# Swapping side chains on a nanobody against a Salmonella phage tail protein

The starting design is a 125-residue nanobody that sits across a helix of its target, a phage tail protein from Salmonella enterica. All structures and outcomes here are computed, so every change in binding is a prediction rather than a measurement.

Target sequence: MPVTVALAKDTPEIRTAIIAELNALMLRDGAPSGKIYVSRISEAISLATGEVAHQLRVPAADVVLGKTELPVLGNITWATYTGENG

Starting nanobody: QVQLQESGGGLVQPGGSLRLSCAASGLTDNTYIMGWFRQAPGKEREFVAMILWITGRTDYADSVKGRFTISRDNGKNTVYLQMDSLKPEDTAVYYCAAVKANYYELDTVVTLYSWGQGTQVTVSS

Computed backbone of the complex, before any changes:
């Protein structure tokens, strides 16, 4: 599951906490043939200690998981926070 | 490499309690998520509980909320699962898990999973 997110406050510590929360989401909700709601992805990012505000760019819609044995977090792109409608 | 050793499983009557332990070695930093999964005969492995090492935040499967408590020893790399009010449907092999995401160039993340060997919990009269 690739992710593109912009952070209002972007530090190595916050990035690490976000990755941990996204992996926790994959463990909890990442069942084969499951669905990961985009609202839950945004919730997981907001749970990260130190996170202030973010803009979730990818995924832009709920993610349907295929028949995989282990769902995994894909590439993370850290975008520039430029405003809500950048 | 992360190695996990579970202990504390056994036979217990309904309504009873058990405490599982998972000793972890090879943890290189605080970015791991530690957790417990279980697998009953004829069923798929299911999530039970997890704790984020960096923050201490916990989460639970709905079927165990209010009955099970995950915790950690900050001075040791050990995770516990306190299981109270046990029911026959809690009978399973319980597995400890550790999950780590590593950073690579270009913001690529590789998620690594490590599993323990499992410990049997049986809840029966």
């Amino acid at each position: 599951m690739p992710v593109t997110v912009a952070l209002a406050k972007d530090t190595p510590e916050i990035r690490t906490a976000i990755i941990a929360e996204l992996n926790a989401l994959m463990l909890r909700d990442g069942a084969p043939s499951g669905k990961i709601y985009v609202s839950r992805i945004s919730e997981a990012i907001s749970l990260a200690t130190g996170e202030v505000a973010h803009q979730l760019r990818v995924p832009a819609a709920d993610v349907v998981l295929g028949k995989t044995e282990l769902p995994v977090l894909g590439n993370i792109t850290w975008a520039t926070y430029t405003g809500e409608n950048g | 490499q992360v190695q996990l050793q579970e202990s504390g499983g056994g036979l217990v009557q309904p309504g009873g309690s058990l405490r599982l332990s998972c000793a972890a070695s090879g943890l290189t930093d605080n970015t791991y998520i530690m957790g417990w999964f279980r697998q009953a005969p004829g069923k798929e492995r299911e999530f039970v509980a997890m704790i984020l090492w960096i923050t201490g935040r916990t989460d639970y499967a709905d079927s165990v909320k209010g009955r099970f408590t995950i915790s950690r020893d900050n001075g040791k790399n050990t995770v516990y699962l306190q299981m109270d009010s046990l029911k026959p449907e809690d009978t399973a092999v319980y597995y400890c898990a550790a999950v780590k995401a590593n950073y690579y160039e270009l913001d690529t993340v590789v998620t690594l999973y490590s599993w323990g060997q499992g410990t049997q919990v049986t809840v029966s009269s």

Numbering runs sequentially along each chain, without an antibody scheme. The nanobody's Ile33, Met50, Leu52 and Tyr103 cover the target helix between Thr16 and Arg28, while its Phe37, Val99 and Tyr113 gather around the target's Leu27. Salt bridges join nanobody Arg57 to target Glu21 and nanobody Asp59 to target Arg28. CDR3 also reaches the target's Pro71 and Ile76.

Each trial alters the incumbent, the best design so far. Swapped residues always belong to the nanobody.

1. Q: What do Thr111→Asn and Tyr113→Phe do in CDR3? A: Predicted binding is about the same, and the starting design stays. Position 111 loses its hydrogen bond to the target's Asn23. Phe113, lacking a hydroxyl, drops the bond to the target's Pro71 backbone but still rests on Leu27. These bonds seem dispensable here, although a new contact from nanobody Leu52 to target Ala24 may compensate.

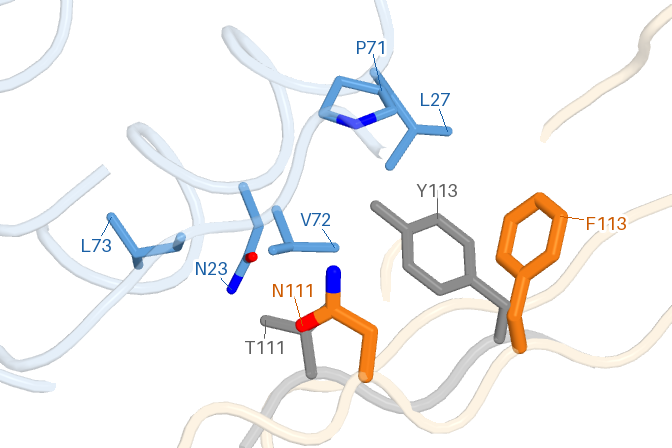
Thr111→Asn and Tyr113→Phe near the target's Asn23, Leu27 and Pro71, with old side chains gray, new ones orange and target residues blue. Dashes in these pictures mark polar contacts in a single prediction; some don't hold up in repeat predictions, and the text doesn't count them.

2. Q: What about Thr111→Ser alone? A: It scores level with the incumbent and is not kept. Serine retains the hydroxyl and its bond to the target's Asn23, and nanobody Met50 picks up target Leu27. Threonine's methyl group apparently adds little.

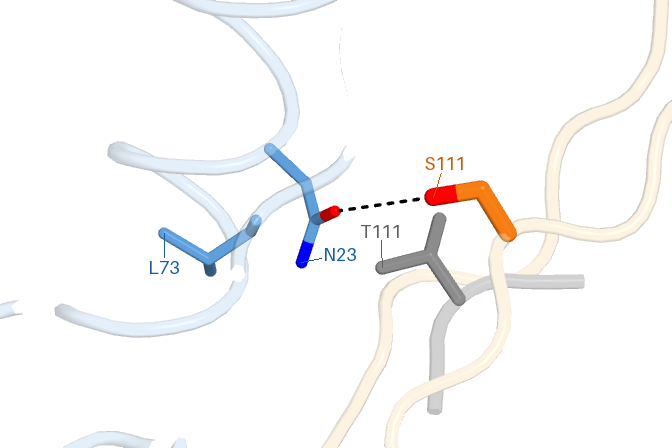
Thr111→Ser with the target's Asn23 and Leu73.

3. Q: How do Ile33→Val in CDR1 and Ile54→Leu in CDR2 fare? A: Predicted affinity increases, and both are carried forward. The shorter Val33 gives up the target's Ala20 but keeps Asn23, Ala24 and Leu27. Leu54 settles against target Thr16, Ala17 and Ala20, a patch isoleucine only grazed. Nanobody Thr31 also joins the helix, though Tyr113 slips off target Leu27. Closer coverage of the helix may explain the gain, but neither swap can claim it alone.

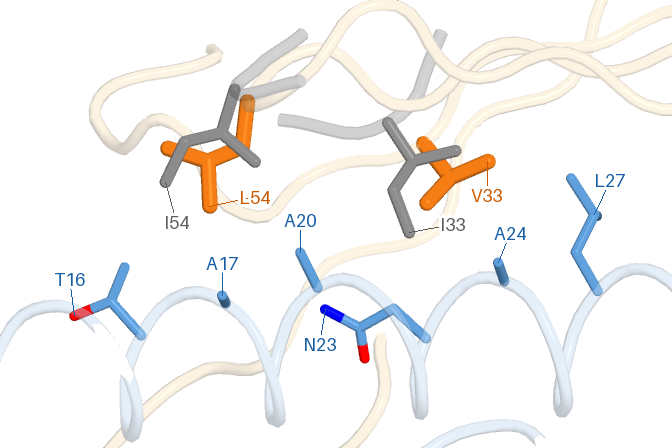
Ile33→Val and Ile54→Leu along the target helix from Thr16 to Leu27.

4. Q: What follows from Thr55→Leu and Asp59→Thr in CDR2? A: Predicted binding is far weaker, so the incumbent stands. Thr55 was only just within reach of the target's Thr49, whereas Asp59 formed a salt bridge with Arg28. Neutral threonine cannot replace that charge pairing, which makes it a plausible culprit. However, the swaps come together, and the variant yields no reliable bound structure to inspect.

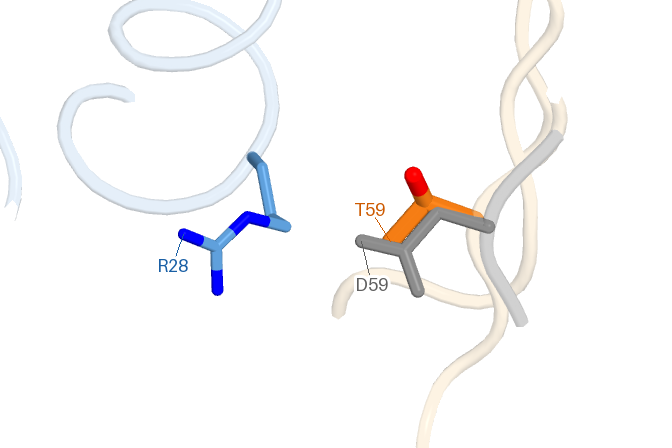
Asp59→Thr with the target's Arg28.

5. Q: And Gly35→Tyr in CDR1 with Arg57→Lys in CDR2? A: The pair scores far below the incumbent and is dropped, with no trustworthy placement on the target. Gly35 sat at the fringe of the target's Leu27, where a large ring may not fit. Lysine keeps the charge that Arg57 offered to target Glu21 but has a different reach and bonding geometry. Either swap could be responsible.

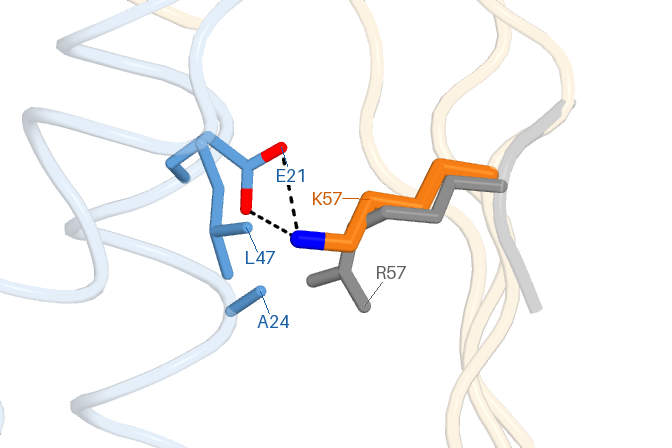
Arg57→Lys with the target's Glu21, Ala24 and Leu47.

6. Q: What does Val110→Leu do in CDR3? A: It is predicted to weaken binding greatly and is discarded. Val110 only brushed the target's Val72 and Leu73, and the variant's binding position is too uncertain to read. Such light contacts do not explain the loss; perhaps the loop's shape depends on the compact valine.

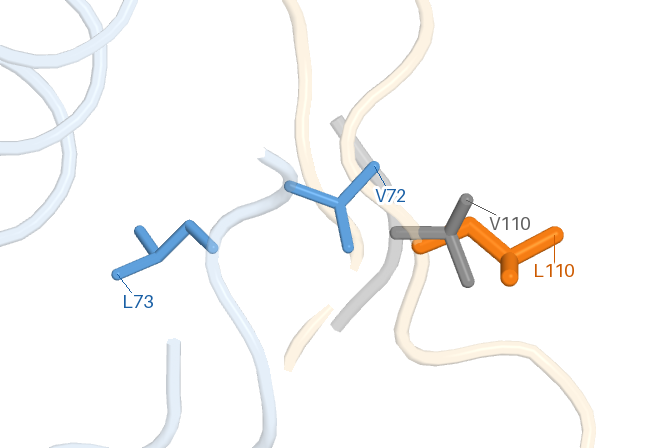
Val110→Leu with the target's Val72 and Leu73.

7. Q: How does Lys100→Ser in CDR3 compare? A: Predicted binding is stronger, making this the new incumbent. Lys100 hardly reached the target's Asn23, and serine has no lasting contact at all. Nanobody Thr31, however, gains another hydrogen bond to Asn23. The benefit may be indirect, with removal of a long, charged side chain letting nearby groups settle.

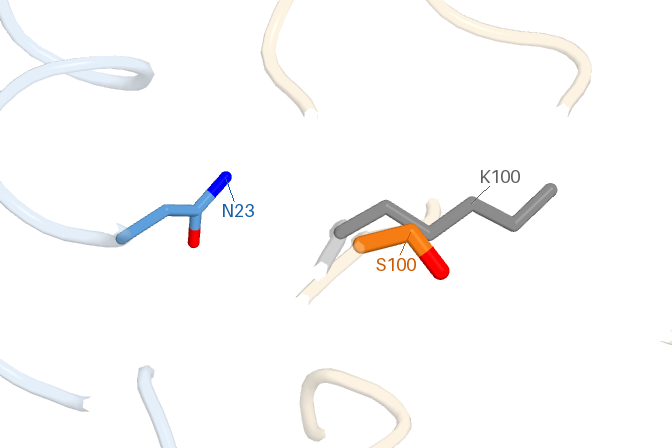
Lys100→Ser with the target's Asn23.

8. Q: What comes of Thr108→Lys with Thr111→Ser in CDR3? A: Predicted affinity is essentially unchanged, and neither is kept. Lys108 lies against the target's Asn75, which threonine only skimmed. In this incumbent, Thr111 bonds to the target's Leu73 backbone; serine bonds to Asn23 instead while still touching Leu73. The exchange looks roughly even.

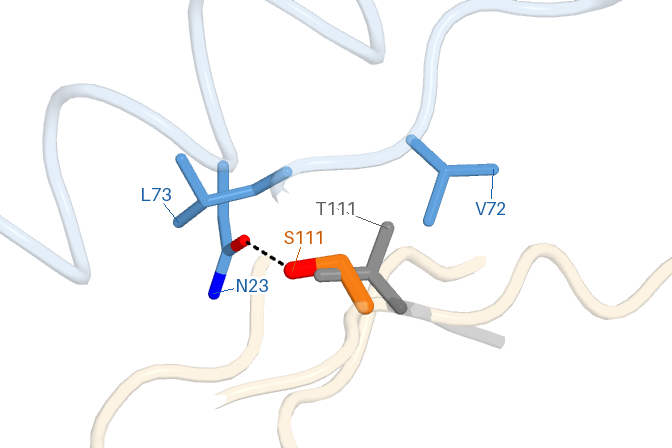
Thr111→Ser with the target's Asn23, Val72 and Leu73.

9. Q: What happens with Met34→Phe in CDR1? A: The variant scores below the incumbent and is set aside. Both side chains are marginal to the target's Leu27. Elsewhere, nanobody Met50 loses Leu27, and Tyr113 loses its contact and backbone hydrogen bond with target Met26. Position 34 usually faces a nanobody's core, so the rigid ring may displace its neighbours.

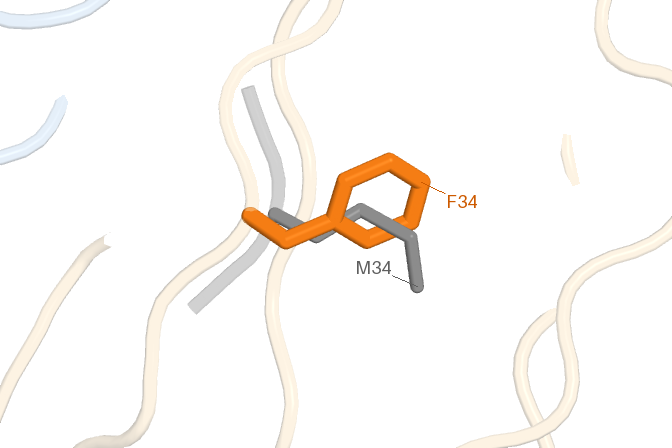
Met34→Phe, with no target residue close enough to be drawn.

10. Q: Where do Gly35→Ala and Thr111→Pro lead? A: Predicted affinity decreases, leaving the incumbent in place. Ala35 now meets the target's Leu27, and Pro111 rests on Val72 and Leu73. But proline cannot donate a hydrogen bond, and the one to Leu73 disappears. So do the bonds from nanobody Thr31 to target Asn23 and from Tyr113 to target Met26, though Thr31's backbone bond is not among the losses. The added nonpolar contact apparently fails to make up for them.

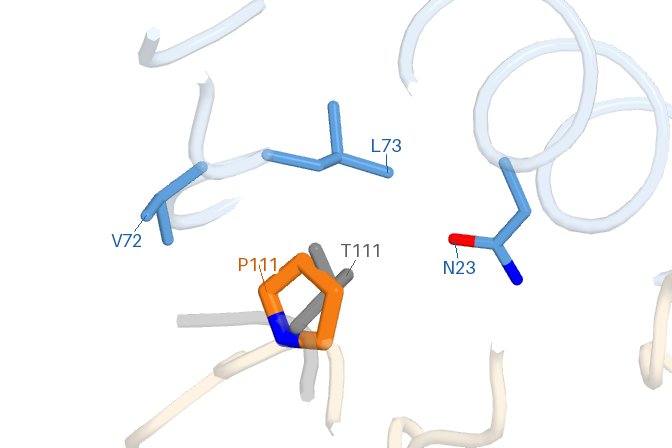
Thr111→Pro with the target's Asn23, Val72 and Leu73.

11. Q: What is the effect of Thr111→Tyr with Tyr113→Phe? A: The pair is predicted to strengthen binding and joins the incumbent. Tyr111 trades the bond to the target's Leu73 backbone for broad contact with Ile19, Asn23, Val72, Leu73 and Ile76. Phe113 gives up backbone bonds to target Met26 and Pro71 and lies against Leu27 and Pro71. A ring spanning the largely hydrophobic surface between helix and loop is an attractive explanation, though neither swap is tested alone.

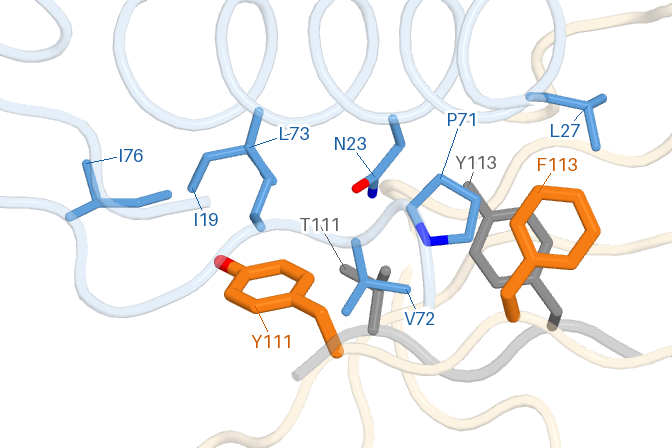
Thr111→Tyr and Tyr113→Phe among the target's Ile19, Asn23, Leu27, Pro71, Val72, Leu73 and Ile76.

12. Q: How does Leu52→Ala in CDR2 turn out? A: Predicted binding is weaker, so leucine stays. It covered the target's Ala20, Glu21 and Ala24, none of which alanine holds, and nanobody Met50 also loses target Arg28. The target's small alanines probably need a larger partner to close the gap.

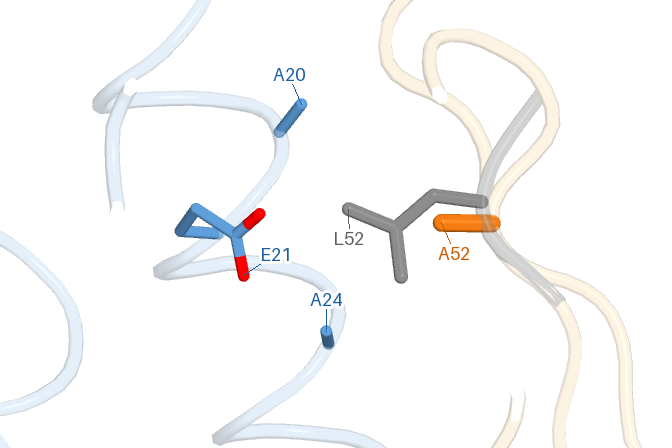
Leu52→Ala with the target's Ala20, Glu21 and Ala24.

13. Q: What about Tyr111→Phe? A: It scores on a par with the incumbent, which keeps its tyrosine. Phenylalanine touches the same target residues: Ile19, Asn23, Val72, Leu73 and Ile76. This suggests that the ring does the work and the hydroxyl is optional.

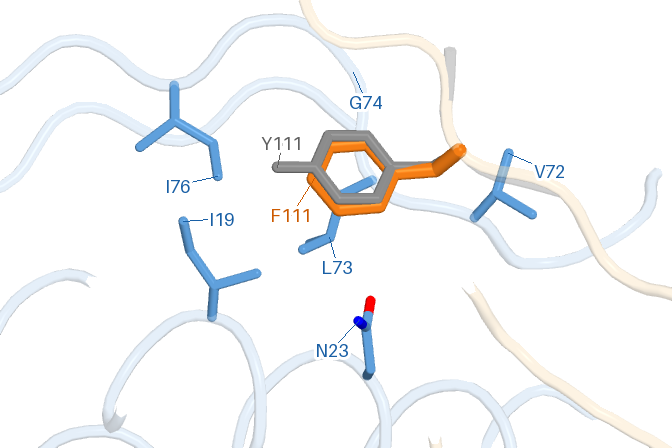
Tyr111→Phe with the target's Ile19, Asn23, Val72, Leu73 and Ile76.

14. Q: What does Arg57→Leu do in CDR2? A: Predicted affinity decreases sharply, and the swap is dropped. The salt bridge to the target's Glu21 gives way to a faint touch. Nanobody Leu52 also loses target Ala20, and Tyr111 loses target Val72. A nonpolar side chain offers the glutamate no countercharge, which probably loosens the wider interface.

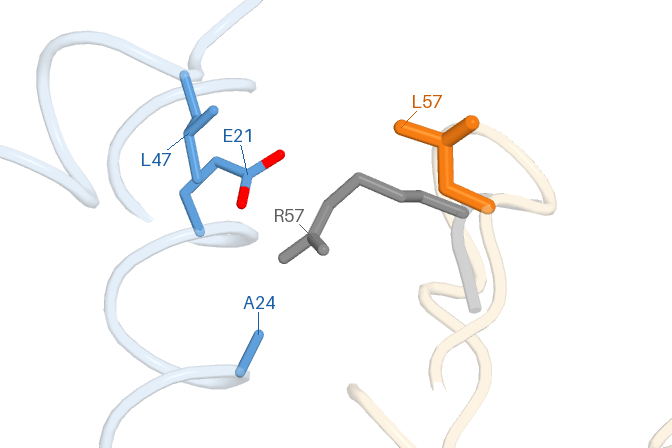
Arg57→Leu with the target's Glu21, Ala24 and Leu47.

15. Q: And Arg57→Asn? A: This scores far below the incumbent and is not kept. Asparagine is polar but short and neutral, and makes no persistent contact in place of the bridge to target Glu21. Nanobody Leu52 again leaves target Ala20. Polarity alone seems insufficient, pointing to arginine's combination of charge and reach.

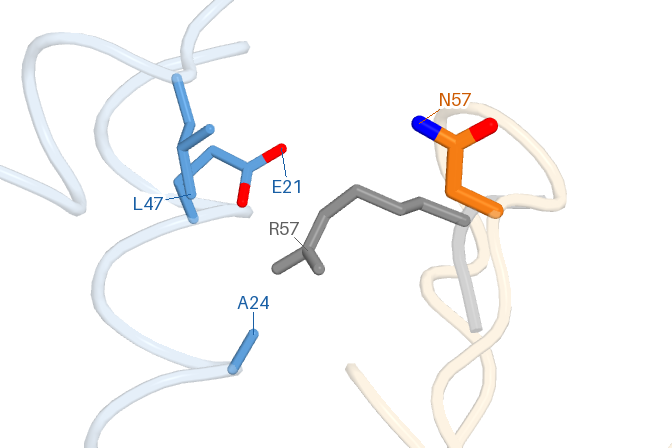
Arg57→Asn with the target's Glu21, Ala24 and Leu47.

16. Q: How do Leu54→Ser and Thr55→Leu fare in CDR2? A: They are predicted to weaken binding, and the incumbent holds. Small, polar Ser54 abandons the target's Thr16, Ala17 and Ala20. Leu55 reaches Ala17, where threonine only skirted Thr49. Moving the leucine one position along seems to restore too little of the helix's cover.

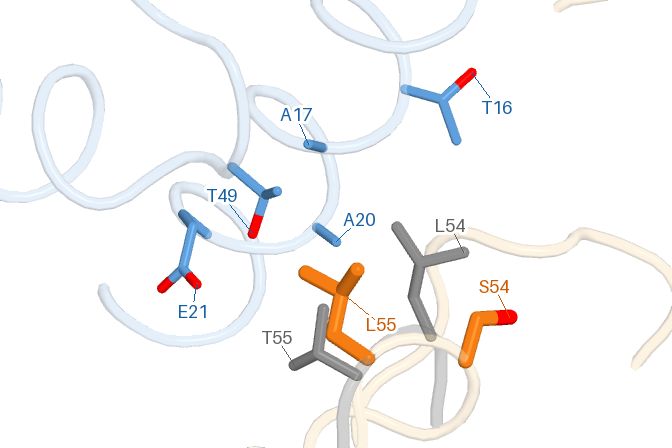
Leu54→Ser and Thr55→Leu near the target's Thr16, Ala17, Ala20 and Thr49.

17. Q: What about Leu54→Val with Thr55→Ser? A: Predicted binding holds steady, and the incumbent is retained. Val54 keeps only light contact with the target's Thr16, Ala17 and Ala20, Ser55 grazes Glu21, and nanobody Tyr111 loses target Ile76. The thinner contacts do not explain the tie, but it suggests that a smaller nonpolar residue can suffice at 54.

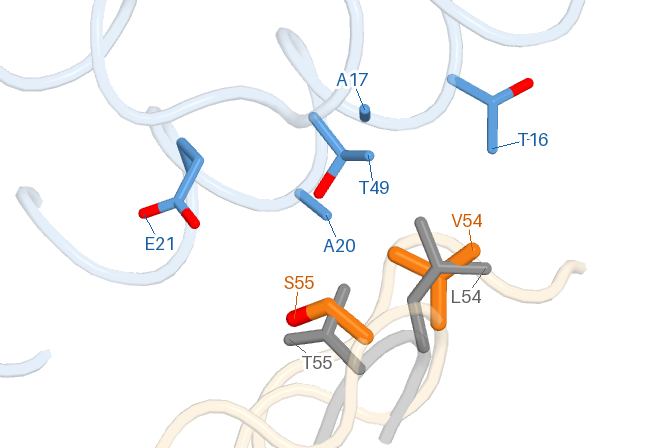
Leu54→Val and Thr55→Ser near the target's Thr16, Ala17, Ala20 and Glu21.

18. Q: What results from Thr31→Trp in CDR1 and Met50→Ile in CDR2? A: Predicted affinity decreases, and both are discarded. Thr31 fitted against the target's Thr16, Ile19 and Ala20 and hydrogen-bonded to Asn23. Tryptophan keeps none of this, although nanobody Tyr32 moves onto the helix. Ile50 retains target Ala24 and Leu27 but loses Arg28, and nanobody Leu54 and Tyr111 also shed contacts. The bulky ring may rearrange CDR1, but its share of the loss cannot be separated from isoleucine's.

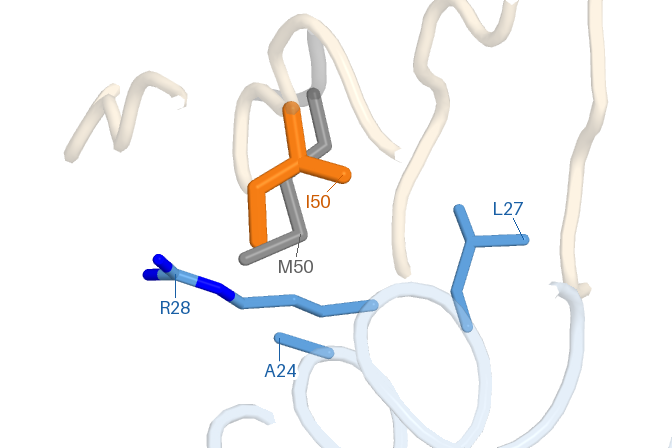
Met50→Ile with the target's Ala24, Leu27 and Arg28.

19. Q: What does Val33→Asp do in CDR1? A: Predicted binding is much weaker, so valine remains. It nestled against the target's Asn23, Ala24 and Leu27, while aspartate leaves Leu27 and only skims the helix. Nanobody Thr31 loses its fit against target Thr16, Ile19 and Ala20, though Tyr103 moves in on part of that patch. Placing a charge against this mostly nonpolar surface is probably costly.

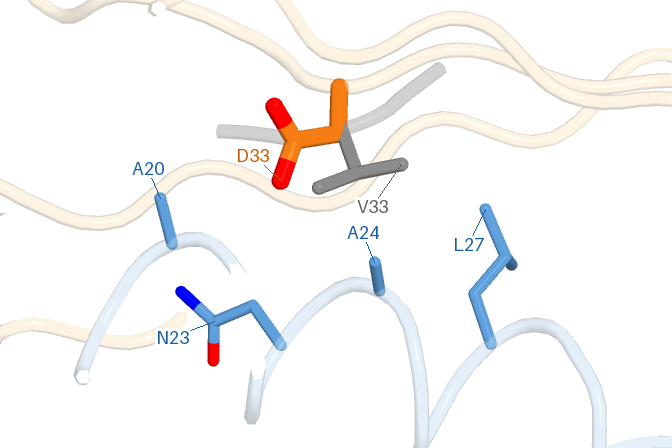
Val33→Asp with the target's Ala20, Asn23, Ala24 and Leu27.

The best design overall comes from trial 11 and carries Ile33→Val, Ile54→Leu, Lys100→Ser, Thr111→Tyr and Tyr113→Phe. Its predicted binding is far stronger than the starting design's, and its interface is modelled with confidence.

Final nanobody: QVQLQESGGGLVQPGGSLRLSCAASGLTDNTYVMGWFRQAPGKEREFVAMILWLTGRTDYADSVKGRFTISRDNGKNTVYLQMDSLKPEDTAVYYCAAVSANYYELDTVVYLFSWGQGTQVTVSS

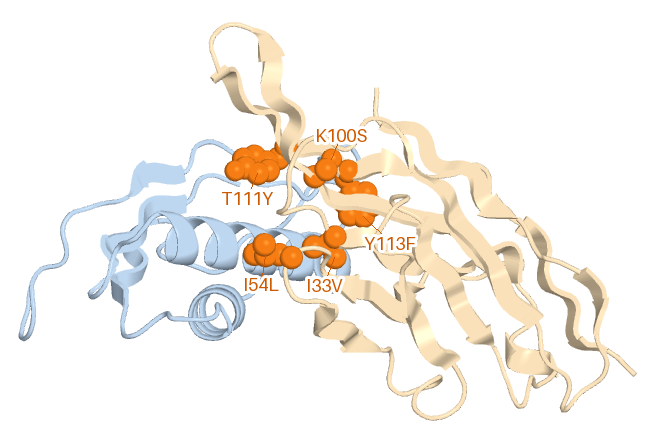
The final complex, with the target pale blue, the nanobody pale orange and the side chains that differ from the start as orange spheres.

So what does this target want? The predictions favor nonpolar cover along its helix, from nanobody Val33, Met50, Leu52 and a leucine or valine at 54, with Phe37, Val99 and Phe113 around the target's Leu27. At nanobody position 111 they favor an aromatic ring, tyrosine or phenylalanine, linking the target's Ile19 to Val72, Leu73 and Ile76.

Among polar contacts, the predictions favor arginine at 57 facing the target's Glu21. They also support keeping Asp59 opposite target Arg28 and Thr31 bonded to target Asn23, though these are changed only alongside other swaps. Serine is preferred to lysine at 100.

The changes they disfavor are a negative charge at 33, a neutral residue at 57, alanine at 52, and extra bulk at 34 or 110, even though those last positions hardly touch the target.